Q: What is the target?

A: It is an Acidobacteriota protein containing a pyridoxamine 5'-phosphate oxidase N-terminal domain. The structures and outcomes discussed here all come from computation, and none rests on a binding measurement.

Q: The target sequence is MIDREAVLKLMDESAAVYLATVDGEDPRIRALVNLRRRDLYPGASEFCRRQGGTVYLSTSGGSSKVREIRANPQVAVYYCDPSNVHGISLSGRMEVLSDPDLKHALWSDAWSIYWQGPDDPDYVVLRMKPAGAVGWWGTEPFQIEAGSL

The starting design, a 94-residue minibinder, is SLLDGFTYDEMIDAFVSHLSKLAEELGMSIDKAEVKRILEEAAEEGEDELIEAMGKLHKSVDPDFEFKSRKKAERMIYRAVKEYKRELAEEEAN

A model of the two together, with the target as the first chain:
């Protein structure tokens, strides 16, 4: 049985996160860093795990994805383990946030090359509480109540 | 400029290291030797060409990426070199 803990573990272990946005009528998709990875983001991953299945991402506020989200916040986020054919698509409304506490909690010093620090105004946080969740686990499709995440 | 104190080789090695780390963060990998070759060819033409090639390579890993200005590009490269040198020093200490 695929339960909440299995989904959260998949989210933790995904190498990247794939974010789909819309640009008017055009779909857009790109990879983003997975803040839930303990091996790369010990502080941010601990914060993310405390939030359950709520999606947190970091990006540049001046990026095309942020303009797209501001115009239409409906998005999908995909996590996967291709070696085991596990995947889950989470959908919902993405928020663009500049809350200093969130920015500090999710900050990684690895990003000092892009931003002067967690207070850099071009560094923003994306947050989505899942409203839909569908996935695949090996040869079996599954659905889980997004609210339970 | 901020880059006057660095050799092209230092900038190239630091950028290859940075791009490899970015690719790993995005669940990808790069051909480090090919990236280095591309940057070395650009550097033969000059600093402007080297920086342009760096931006194109970064964009190939993260399509939303753009150097927003020459000054921002120089600052990013400067930080990449300083981080790379710090990492080399740490490896020698271990």
């Amino acid at each position: 049985m695929i339960d909440r803990e299995a989904v959260l573990k998949l989210m933790d272990e995904s190498a990247a996160v794939y974010l789909a946005t819309v640009d008017g009528e055009d779909p857009r998709i790109r990879a983003l860093v997975n803040l839930r990875r303990r091996d790369l983001y010990p502080g941010a991953s601990e914060f993310c795990r405390r939030q359950g299945g709520t999606v947190y991402l970091s990006t540049s506020g001046g990026s095309s994805k942020v303009r797209e989200i501001r115009a239409n916040p409906q998005v999908a986020v995909y996590y996967c383990d291709p070696s085991n054919v596990h995947g889950i698509s989470l959908s919902g409304r993405m928020e663009v946030l500049s809350d200093p506490d969130l920015k500090h909690a999710l900050w990684s010093d690895a990003w000092s090359i892009y931003w002067q620090g967690p207070d850099d105004p071009d560094y923003v946080v994306l947050r989505m509480k899942p409203a839909g969740a569908v996935g695949w686990w090996g040869t079996e499709p599954f659905q889980i109540e997004a609210g339970s995440l | 400029s901020l880059l006057d104190g660095f050799t092209y080789d230092e900038m190239i090695d630091a950028f290859v290291s940075h791009l490899s780390k970015l690719a790993e963060e995005l669940g990808m990998s790069i051909d480090k030797a090919e990236v280095k070759r591309i940057l070395e060819e650009a550097a033969e033409e000059g600093e402007d060409e080297l920086i342009e090639a760096m931006g194109k390579l970064h964009k190939s890993v993260d399509p939303d990426f753009e150097f927003k200005s020459r000054k921002k590009a120089e600052r990013m490269i400067y930080r990449a070199v300083k981080e790379y040198k710090r990492e080399l020093a740490e490896e020698e200490a271990n």

Where do they meet?

A: One part of the target's site is a helical patch around Ile113 and Tyr114, met by binder His18, His58, Met76, Arg79 and Ala80. Another is the nonpolar stretch of Ala31, Leu32 and Val33, which holds binder Leu26. Charged target residues, including Arg30, Arg37 and Lys65, lie nearby. Each variant is compared with the reference, the best design up to that point.

Q: What does p.Ile12Val + p.Glu25Ala do?

A: This variant is more likely to bind, by the model, and becomes the reference. In the binder's first helix, Glu25 lies against target Val33 and Tyr41 and hydrogen-bonds to the tyrosine, whereas Ala25 only grazes that area. Position 12 makes no lasting contact either way. Removing a partly buried charge may outweigh the lost bond, but neither swap is isolated.

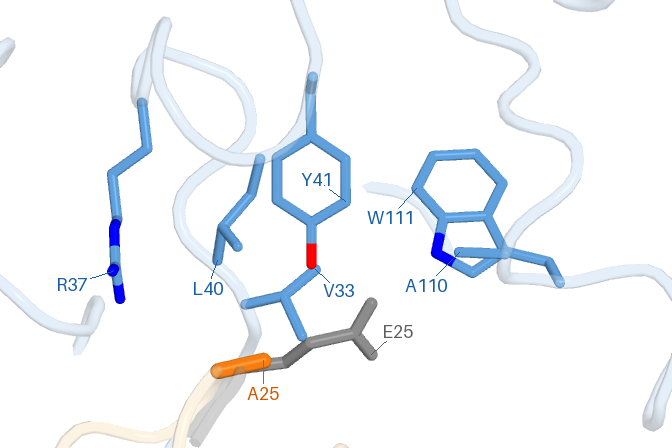
The p.Glu25Ala swap near target Val33, Arg37, Leu40 and Tyr41, with the old side chain gray, the new one orange and target residues blue. Here and below, any dashes link polar atoms that lie close in one sampled model; some don't hold up in repeat predictions, and the text doesn't count them.

Q: What about p.Leu26Asn + p.Lys68His?

A: The pair is computed to be strongly unfavorable, and the binder cannot be placed reliably. In the reference, Leu26 nestles against target Ala31, Leu32 and Val33, while the loop residue Lys68 bonds to target Ser60 and Asp122. Asparagine is polar for that greasy surface, and histidine is shorter than lysine and mostly uncharged, so either could be responsible.

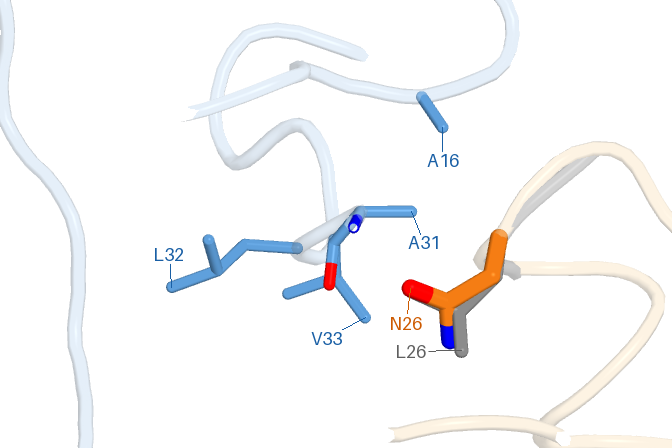
The p.Leu26Asn swap beside target Ala31, Leu32 and Val33.

Q: And p.Phe65Met + p.Met76Lys + p.Ala80Asn?

A: By the model, binding is less likely. Binder Met65, in a loop, engages target Ser60, Tyr114 and Trp115, where phenylalanine only brushes Tyr114. In the fourth helix, Lys76 still meets target Ile113 and Tyr114, and Asn80 still meets Ile113. Those contacts survive, but polar groups plausibly suit that hydrophobic patch less well.

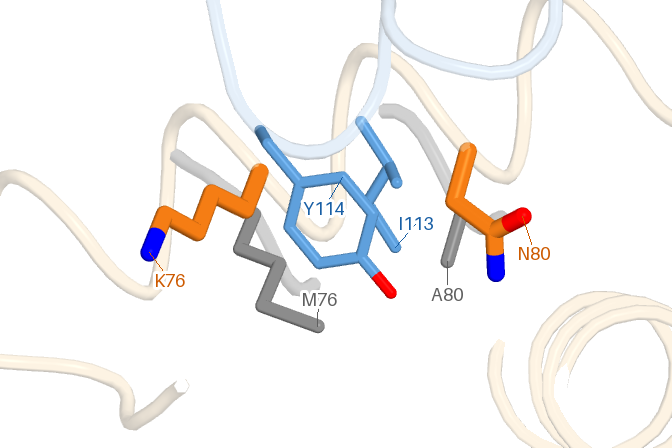
The p.Met76Lys and p.Ala80Asn swaps near target Ile113 and Tyr114.

Q: How does p.His58Lys + p.Lys68Ala fare?

A: It is computed to be unfavorable. Lys58, in the third helix, preserves histidine's contact and hydrogen bond with target Tyr114. Ala68, however, gives up the hydrogen bond to target Ser60 and the salt bridge to Asp122. Binder His18 and Asp64 also lose hydrogen bonds, so despite gains elsewhere, a thinner polar network may be the cost.

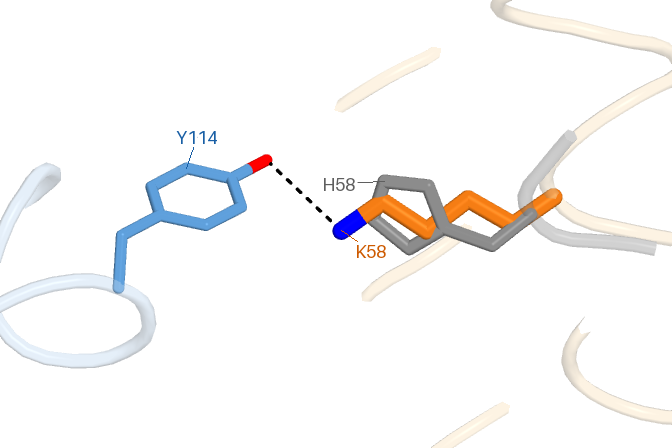
The p.His58Lys swap beside target Tyr114.

Q: What happens with p.Glu24Arg + p.Gly27Pro?

A: The model makes this one less likely to bind. Binder Glu24 has a backbone hydrogen bond to target Arg37, which Arg24 merely skims. Pro27 rests more firmly on target Ala15 than glycine does. Neighboring positive charges may repel, and proline may constrain the loop just after Leu26.

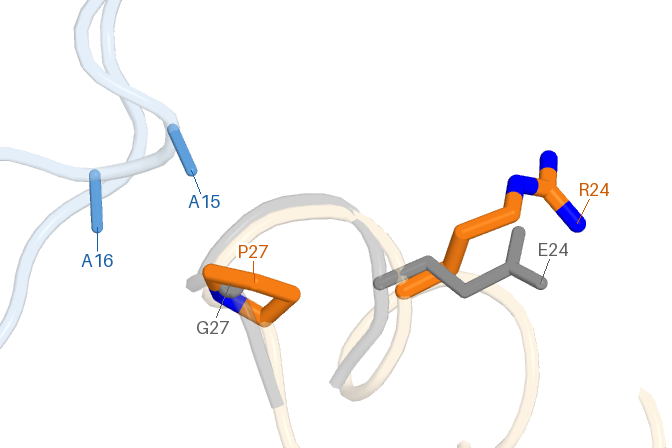
The p.Gly27Pro and p.Glu24Arg swaps, with target Ala15 and Ala16.

Q: What comes of p.Asp64Leu + p.Lys68Ile + p.Met76Gln?

A: Binding becomes far less likely, by the model. The binder's loop residue Asp64 has salt bridges to target Arg30 and Lys65 and a hydrogen bond to Ser64, none of which leucine can make. Ile68 trades its polar links for contact with target Gly62, and Gln76 keeps Tyr114 but loses Ile113. A new bridge from binder Lys72 to target Asp122 apparently cannot compensate.

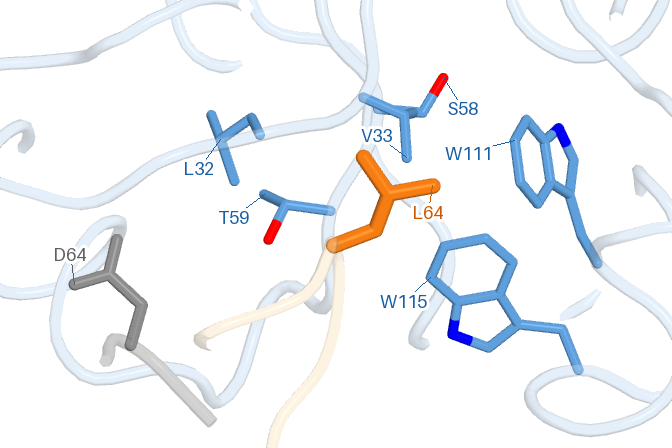
The p.Asp64Leu swap, with the old binder laid onto the new pose, near target Leu32, Val33, Ser58 and Thr59.

Q: And p.Leu26Ile + p.Asp64Lys?

A: The computed effect is very unfavorable, with no dependable bound arrangement. Isoleucine remains hydrophobic but branches nearer the backbone, so it may fit target Ala31, Leu32 and Val33 poorly. Lys64 reverses a charge that pairs with target Arg30 and Lys65. Their shares of the damage are unknown.

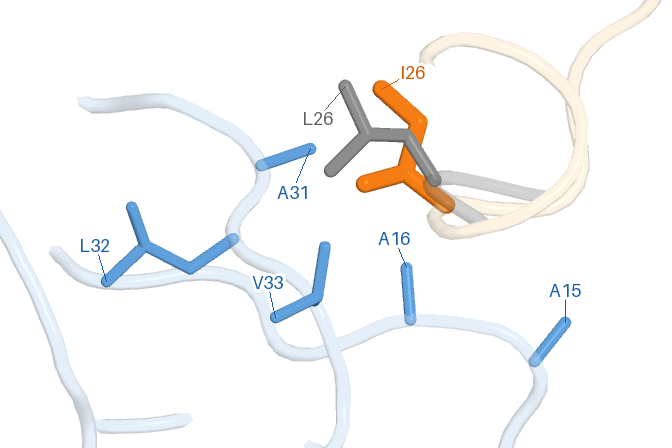
The p.Leu26Ile swap, with the variant laid onto the earlier design's pose, near target Ala31, Leu32 and Val33.

Q: What does p.His18Leu + p.Asp64Gly + p.Ala80Phe do?

A: It is less likely to bind, by the model. Leu18, in the first helix, keeps target Ile113 but loses histidine's contact and hydrogen bond with Tyr114. Gly64 abandons the salt bridges. Phe80 touches Ile113 less than alanine does, and binder Met76 slips off that residue, suggesting that the ring is too bulky.

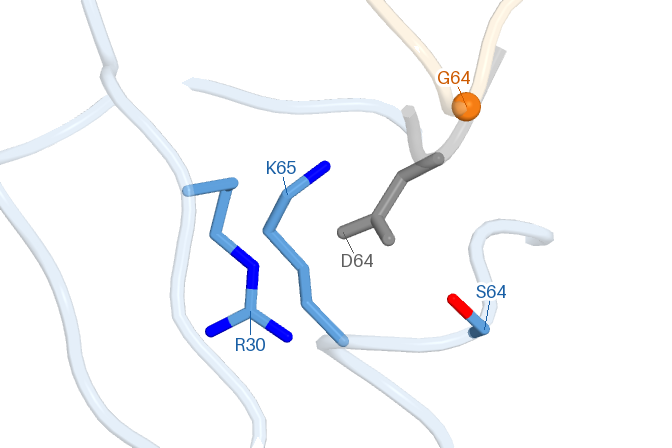
The p.Asp64Gly swap near target Arg30, Ser64 and Lys65.

Q: How about p.Val16Thr + p.Met28Gln + p.Glu83Leu?

A: These swaps are computed to be favorable, and all carry into the new reference. Binder positions 16 and 28 stay clear of the target. Leu83, in the fourth helix, lightly meets target Ser112, where glutamate has no stable contact. Binder Arg79 gains a hydrogen bond to the backbone of target Tyr114, while Asp64 loosens from target Ser64 and Lys65. Leucine may extend the nonpolar face, though the credit cannot be divided.

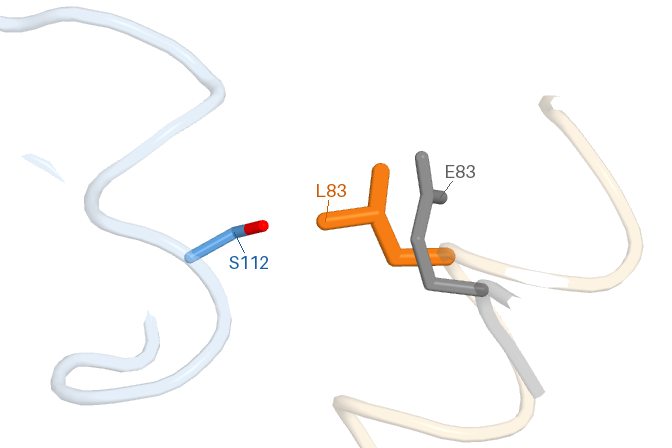
The p.Glu83Leu swap beside target Ser112.

Q: What about p.Glu24Trp + p.Leu26Phe + p.Met76Val?

A: The model rates binding as less likely. Trp24 makes a backbone hydrogen bond to target Arg37, which Glu24 only skims in this reference, and Phe26 retains leucine's partners. Val76 holds target Ile113 but no longer reaches Tyr114. That shorter reach is a possible cause, as is a poorer fit of the new rings.

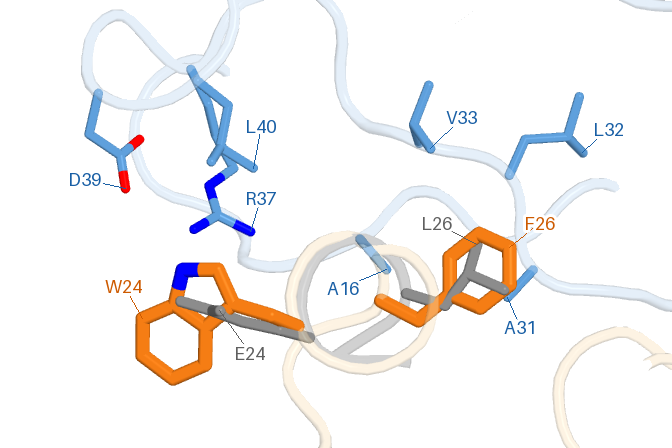
The p.Leu26Phe and p.Glu24Trp swaps near target Ala31, Leu32, Val33 and Arg37.

Q: And p.Leu22Ala + p.Asp64Gly + p.Lys68Ile?

A: This combination is computed to be highly unfavorable. Gly64 forfeits the salt bridge to target Arg30, and Ile68 loses lysine's faint contact with target Gly62. Ala22, like leucine, just grazes target Tyr114. Beyond the missing bridge, shrinking residue 22 might weaken the first helix's support within the binder.

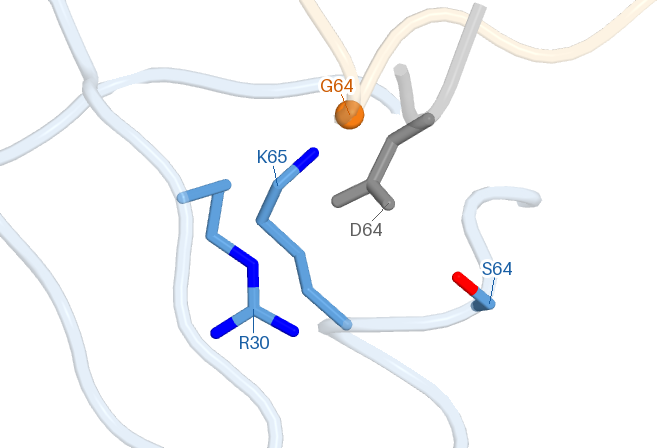
The p.Asp64Gly swap near target Arg30, Ser64 and Lys65.

Q: How does p.Leu22Tyr + p.Ala25Arg fare?

A: By the model, it is less likely to bind. Tyr22 makes fuller contact with target Tyr114 than leucine does. Ala25 sits against target Val33 in this reference, while Arg25 only brushes it and its surroundings, including Arg37. A long, positive side chain may be awkward there.

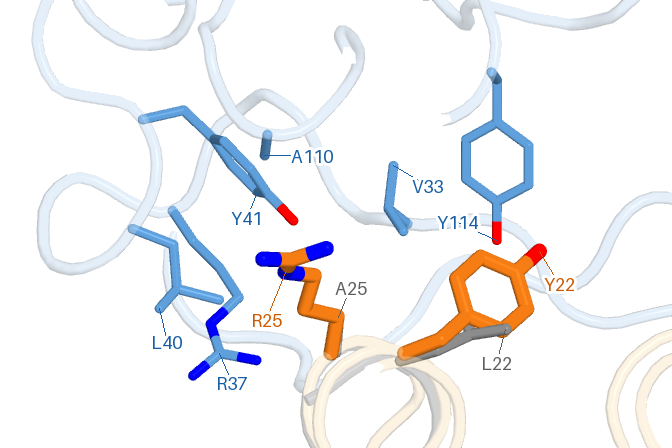
The p.Ala25Arg and p.Leu22Tyr swaps near target Val33, Arg37, Tyr41 and Tyr114.

Q: What happens with p.Glu47Leu + p.Met54Phe + p.Glu91Ala?

A: The computed effect is about neutral, so the reference stays. These positions, in the third and fourth helices, have no persistent target contact before or after. A salt bridge appears between binder Arg86 and target Asp109 without a clear benefit.

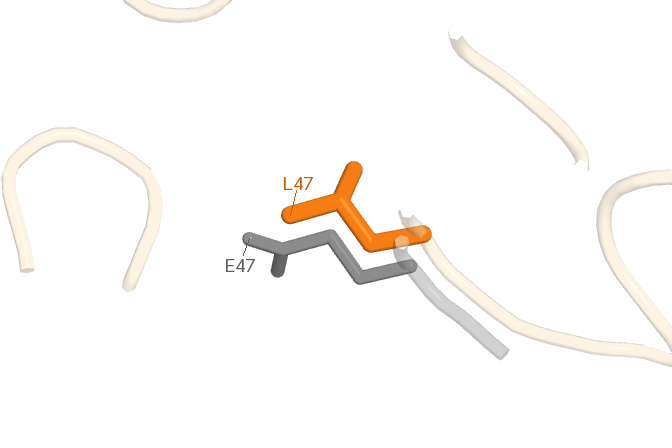
The p.Glu47Leu swap, with no target residue close enough to be drawn.

Q: What comes of p.Ser20Pro + p.Lys71Ala + p.Lys72His?

A: Binding is more likely, by the model, and this variant becomes the reference. Position 20 in the first helix and positions 71 and 72 in the fourth make no sustained target contact, before or after. Binder Glu24 gains a salt bridge to target Arg37, perhaps through a shift of its helix. Direct contacts do not explain the gain, and proline usually strains a helix.

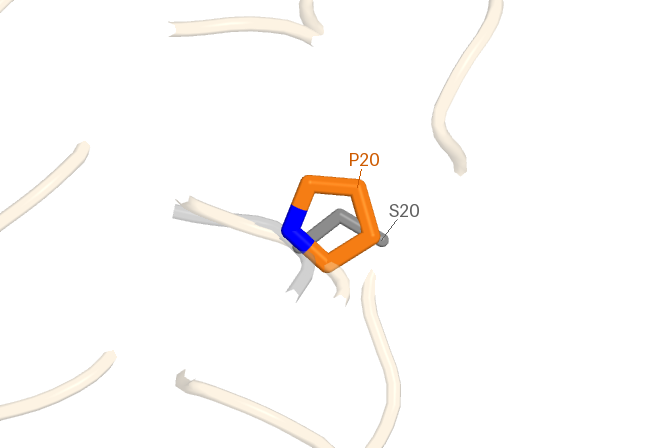
The p.Ser20Pro swap, with no target residue near enough to be shown.

Q: And p.Glu47Gln + p.Leu83Ile?

A: The modelled likelihood of binding is essentially unchanged, and the swaps are not kept. Binder position 47 stays away from the target. Leu83 now lies against target Ile113, and Ile83 does too, adding Ser112. Binder Arg79 loses contact with target Trp115 and Gln116, which may offset that addition.

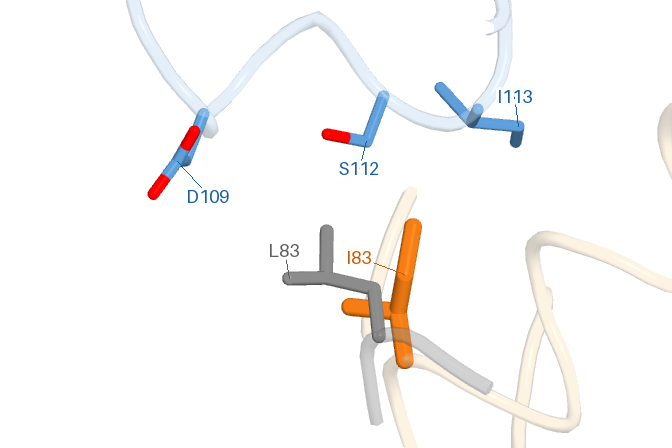
The p.Leu83Ile swap near target Asp109, Ser112 and Ile113.

Q: What does p.Ala25Gln + p.Leu26Met + p.Arg79Ile do?

A: It is much less likely to bind, by the model. Unlike alanine, Gln25 hydrogen-bonds to target Tyr41 and leans on Leu40, but Met26 loses Val33. Ile79 keeps target Ser112 and Ile113 while giving up arginine's reach to Trp115, Gln116 and the Tyr114 backbone. Both hydrophobic patches seem less well gripped.

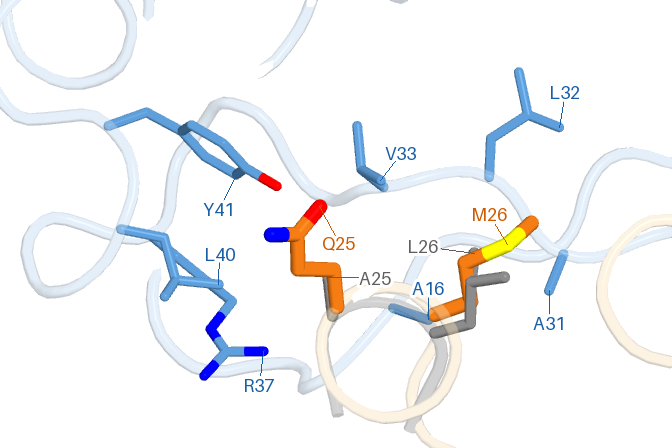
The p.Ala25Gln and p.Leu26Met swaps near target Leu32, Val33, Leu40 and Tyr41.

Q: How about p.Leu26Glu + p.Phe65Tyr?

A: The pair is computed to be severely unfavorable. Glu26 only skirts target Ala31, Leu32 and Val33, where leucine sits snugly, and binder Glu24 loses its backbone bond to target Arg37. Tyr65 meets target Tyr114 more fully than phenylalanine does. The cost of a charge against a nonpolar surface is the likelier explanation.

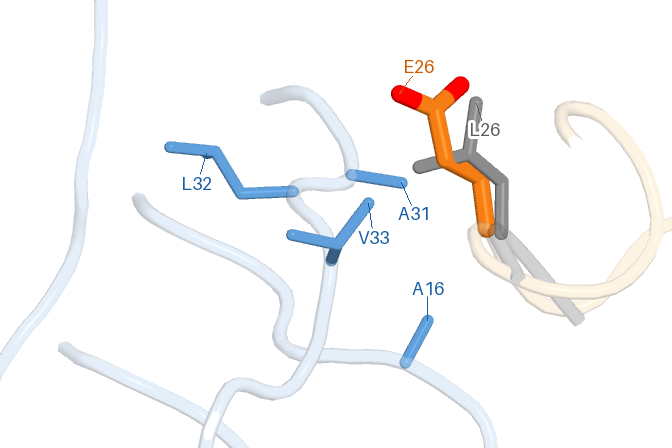
The p.Leu26Glu swap beside target Ala31, Leu32 and Val33.

Q: And p.Phe65Leu + p.Ala80Met + p.Leu83Glu?

A: The model finds binding far less likely. Leu65 gains firmer contact with target Tyr114, and Met80, like alanine, meets Ile113, but Glu83 loses leucine's hold on Ile113. Binder Glu24 again loses its backbone bond. Crowding at 80 and a charge at 83 may together unsettle the fourth helix.

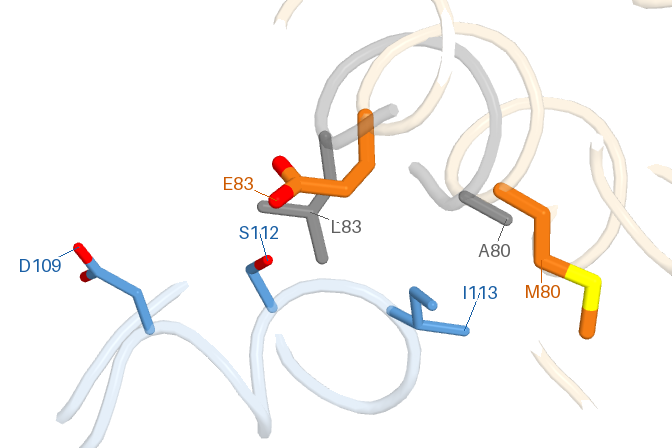
The p.Ala80Met and p.Leu83Glu swaps near target Asp109, Ser112 and Ile113.

Q: Which design is best overall?

A: It carries p.Ile12Val + p.Val16Thr + p.Ser20Pro + p.Glu25Ala + p.Met28Gln + p.Lys71Ala + p.Lys72His + p.Glu83Leu. By the model, it is far more likely to bind than the start, and its interface is predicted with confidence.

Its sequence is SLLDGFTYDEMVDAFTSHLPKLAEALGQSIDKAEVKRILEEAAEEGEDELIEAMGKLHKSVDPDFEFKSRAHAERMIYRAVKLYKRELAEEEAN

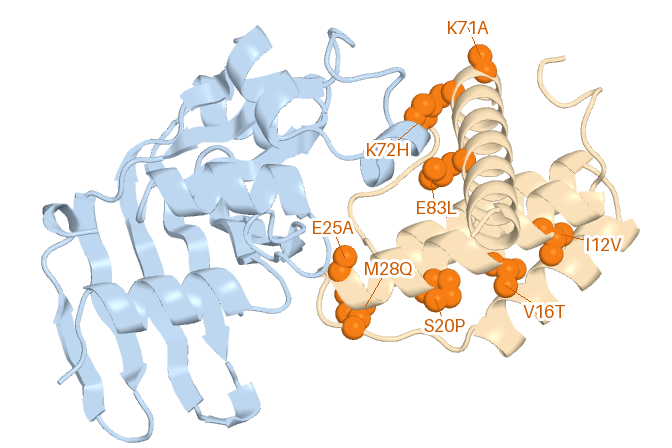
The whole final complex, with the target pale blue, the binder pale orange and side chains that differ from the start as orange spheres.

Q: What does this target want from a binder?

A: The predictions favor close cover of both hydrophobic patches. Target Ala31, Leu32 and Val33 take binder Leu26, beside a small Ala25. Target Ile113 takes a long, nonpolar Met76, a small Ala80, and leucine or isoleucine at 83. Binder His18 and His58 rest against and hydrogen-bond to target Tyr114, while Arg79 reaches its backbone. At the edges, the predictions favor acidic binder residues, with Asp64 facing target Arg30 and Glu24 facing Arg37.

They disfavor variants that replace Leu26, remove the charge at 64, enlarge Ala80, or put polar groups at 76 or positive ones at 24 or 25. Because the swaps come in groups, these preferences are inferences, and an added contact alone does not ensure better predicted binding.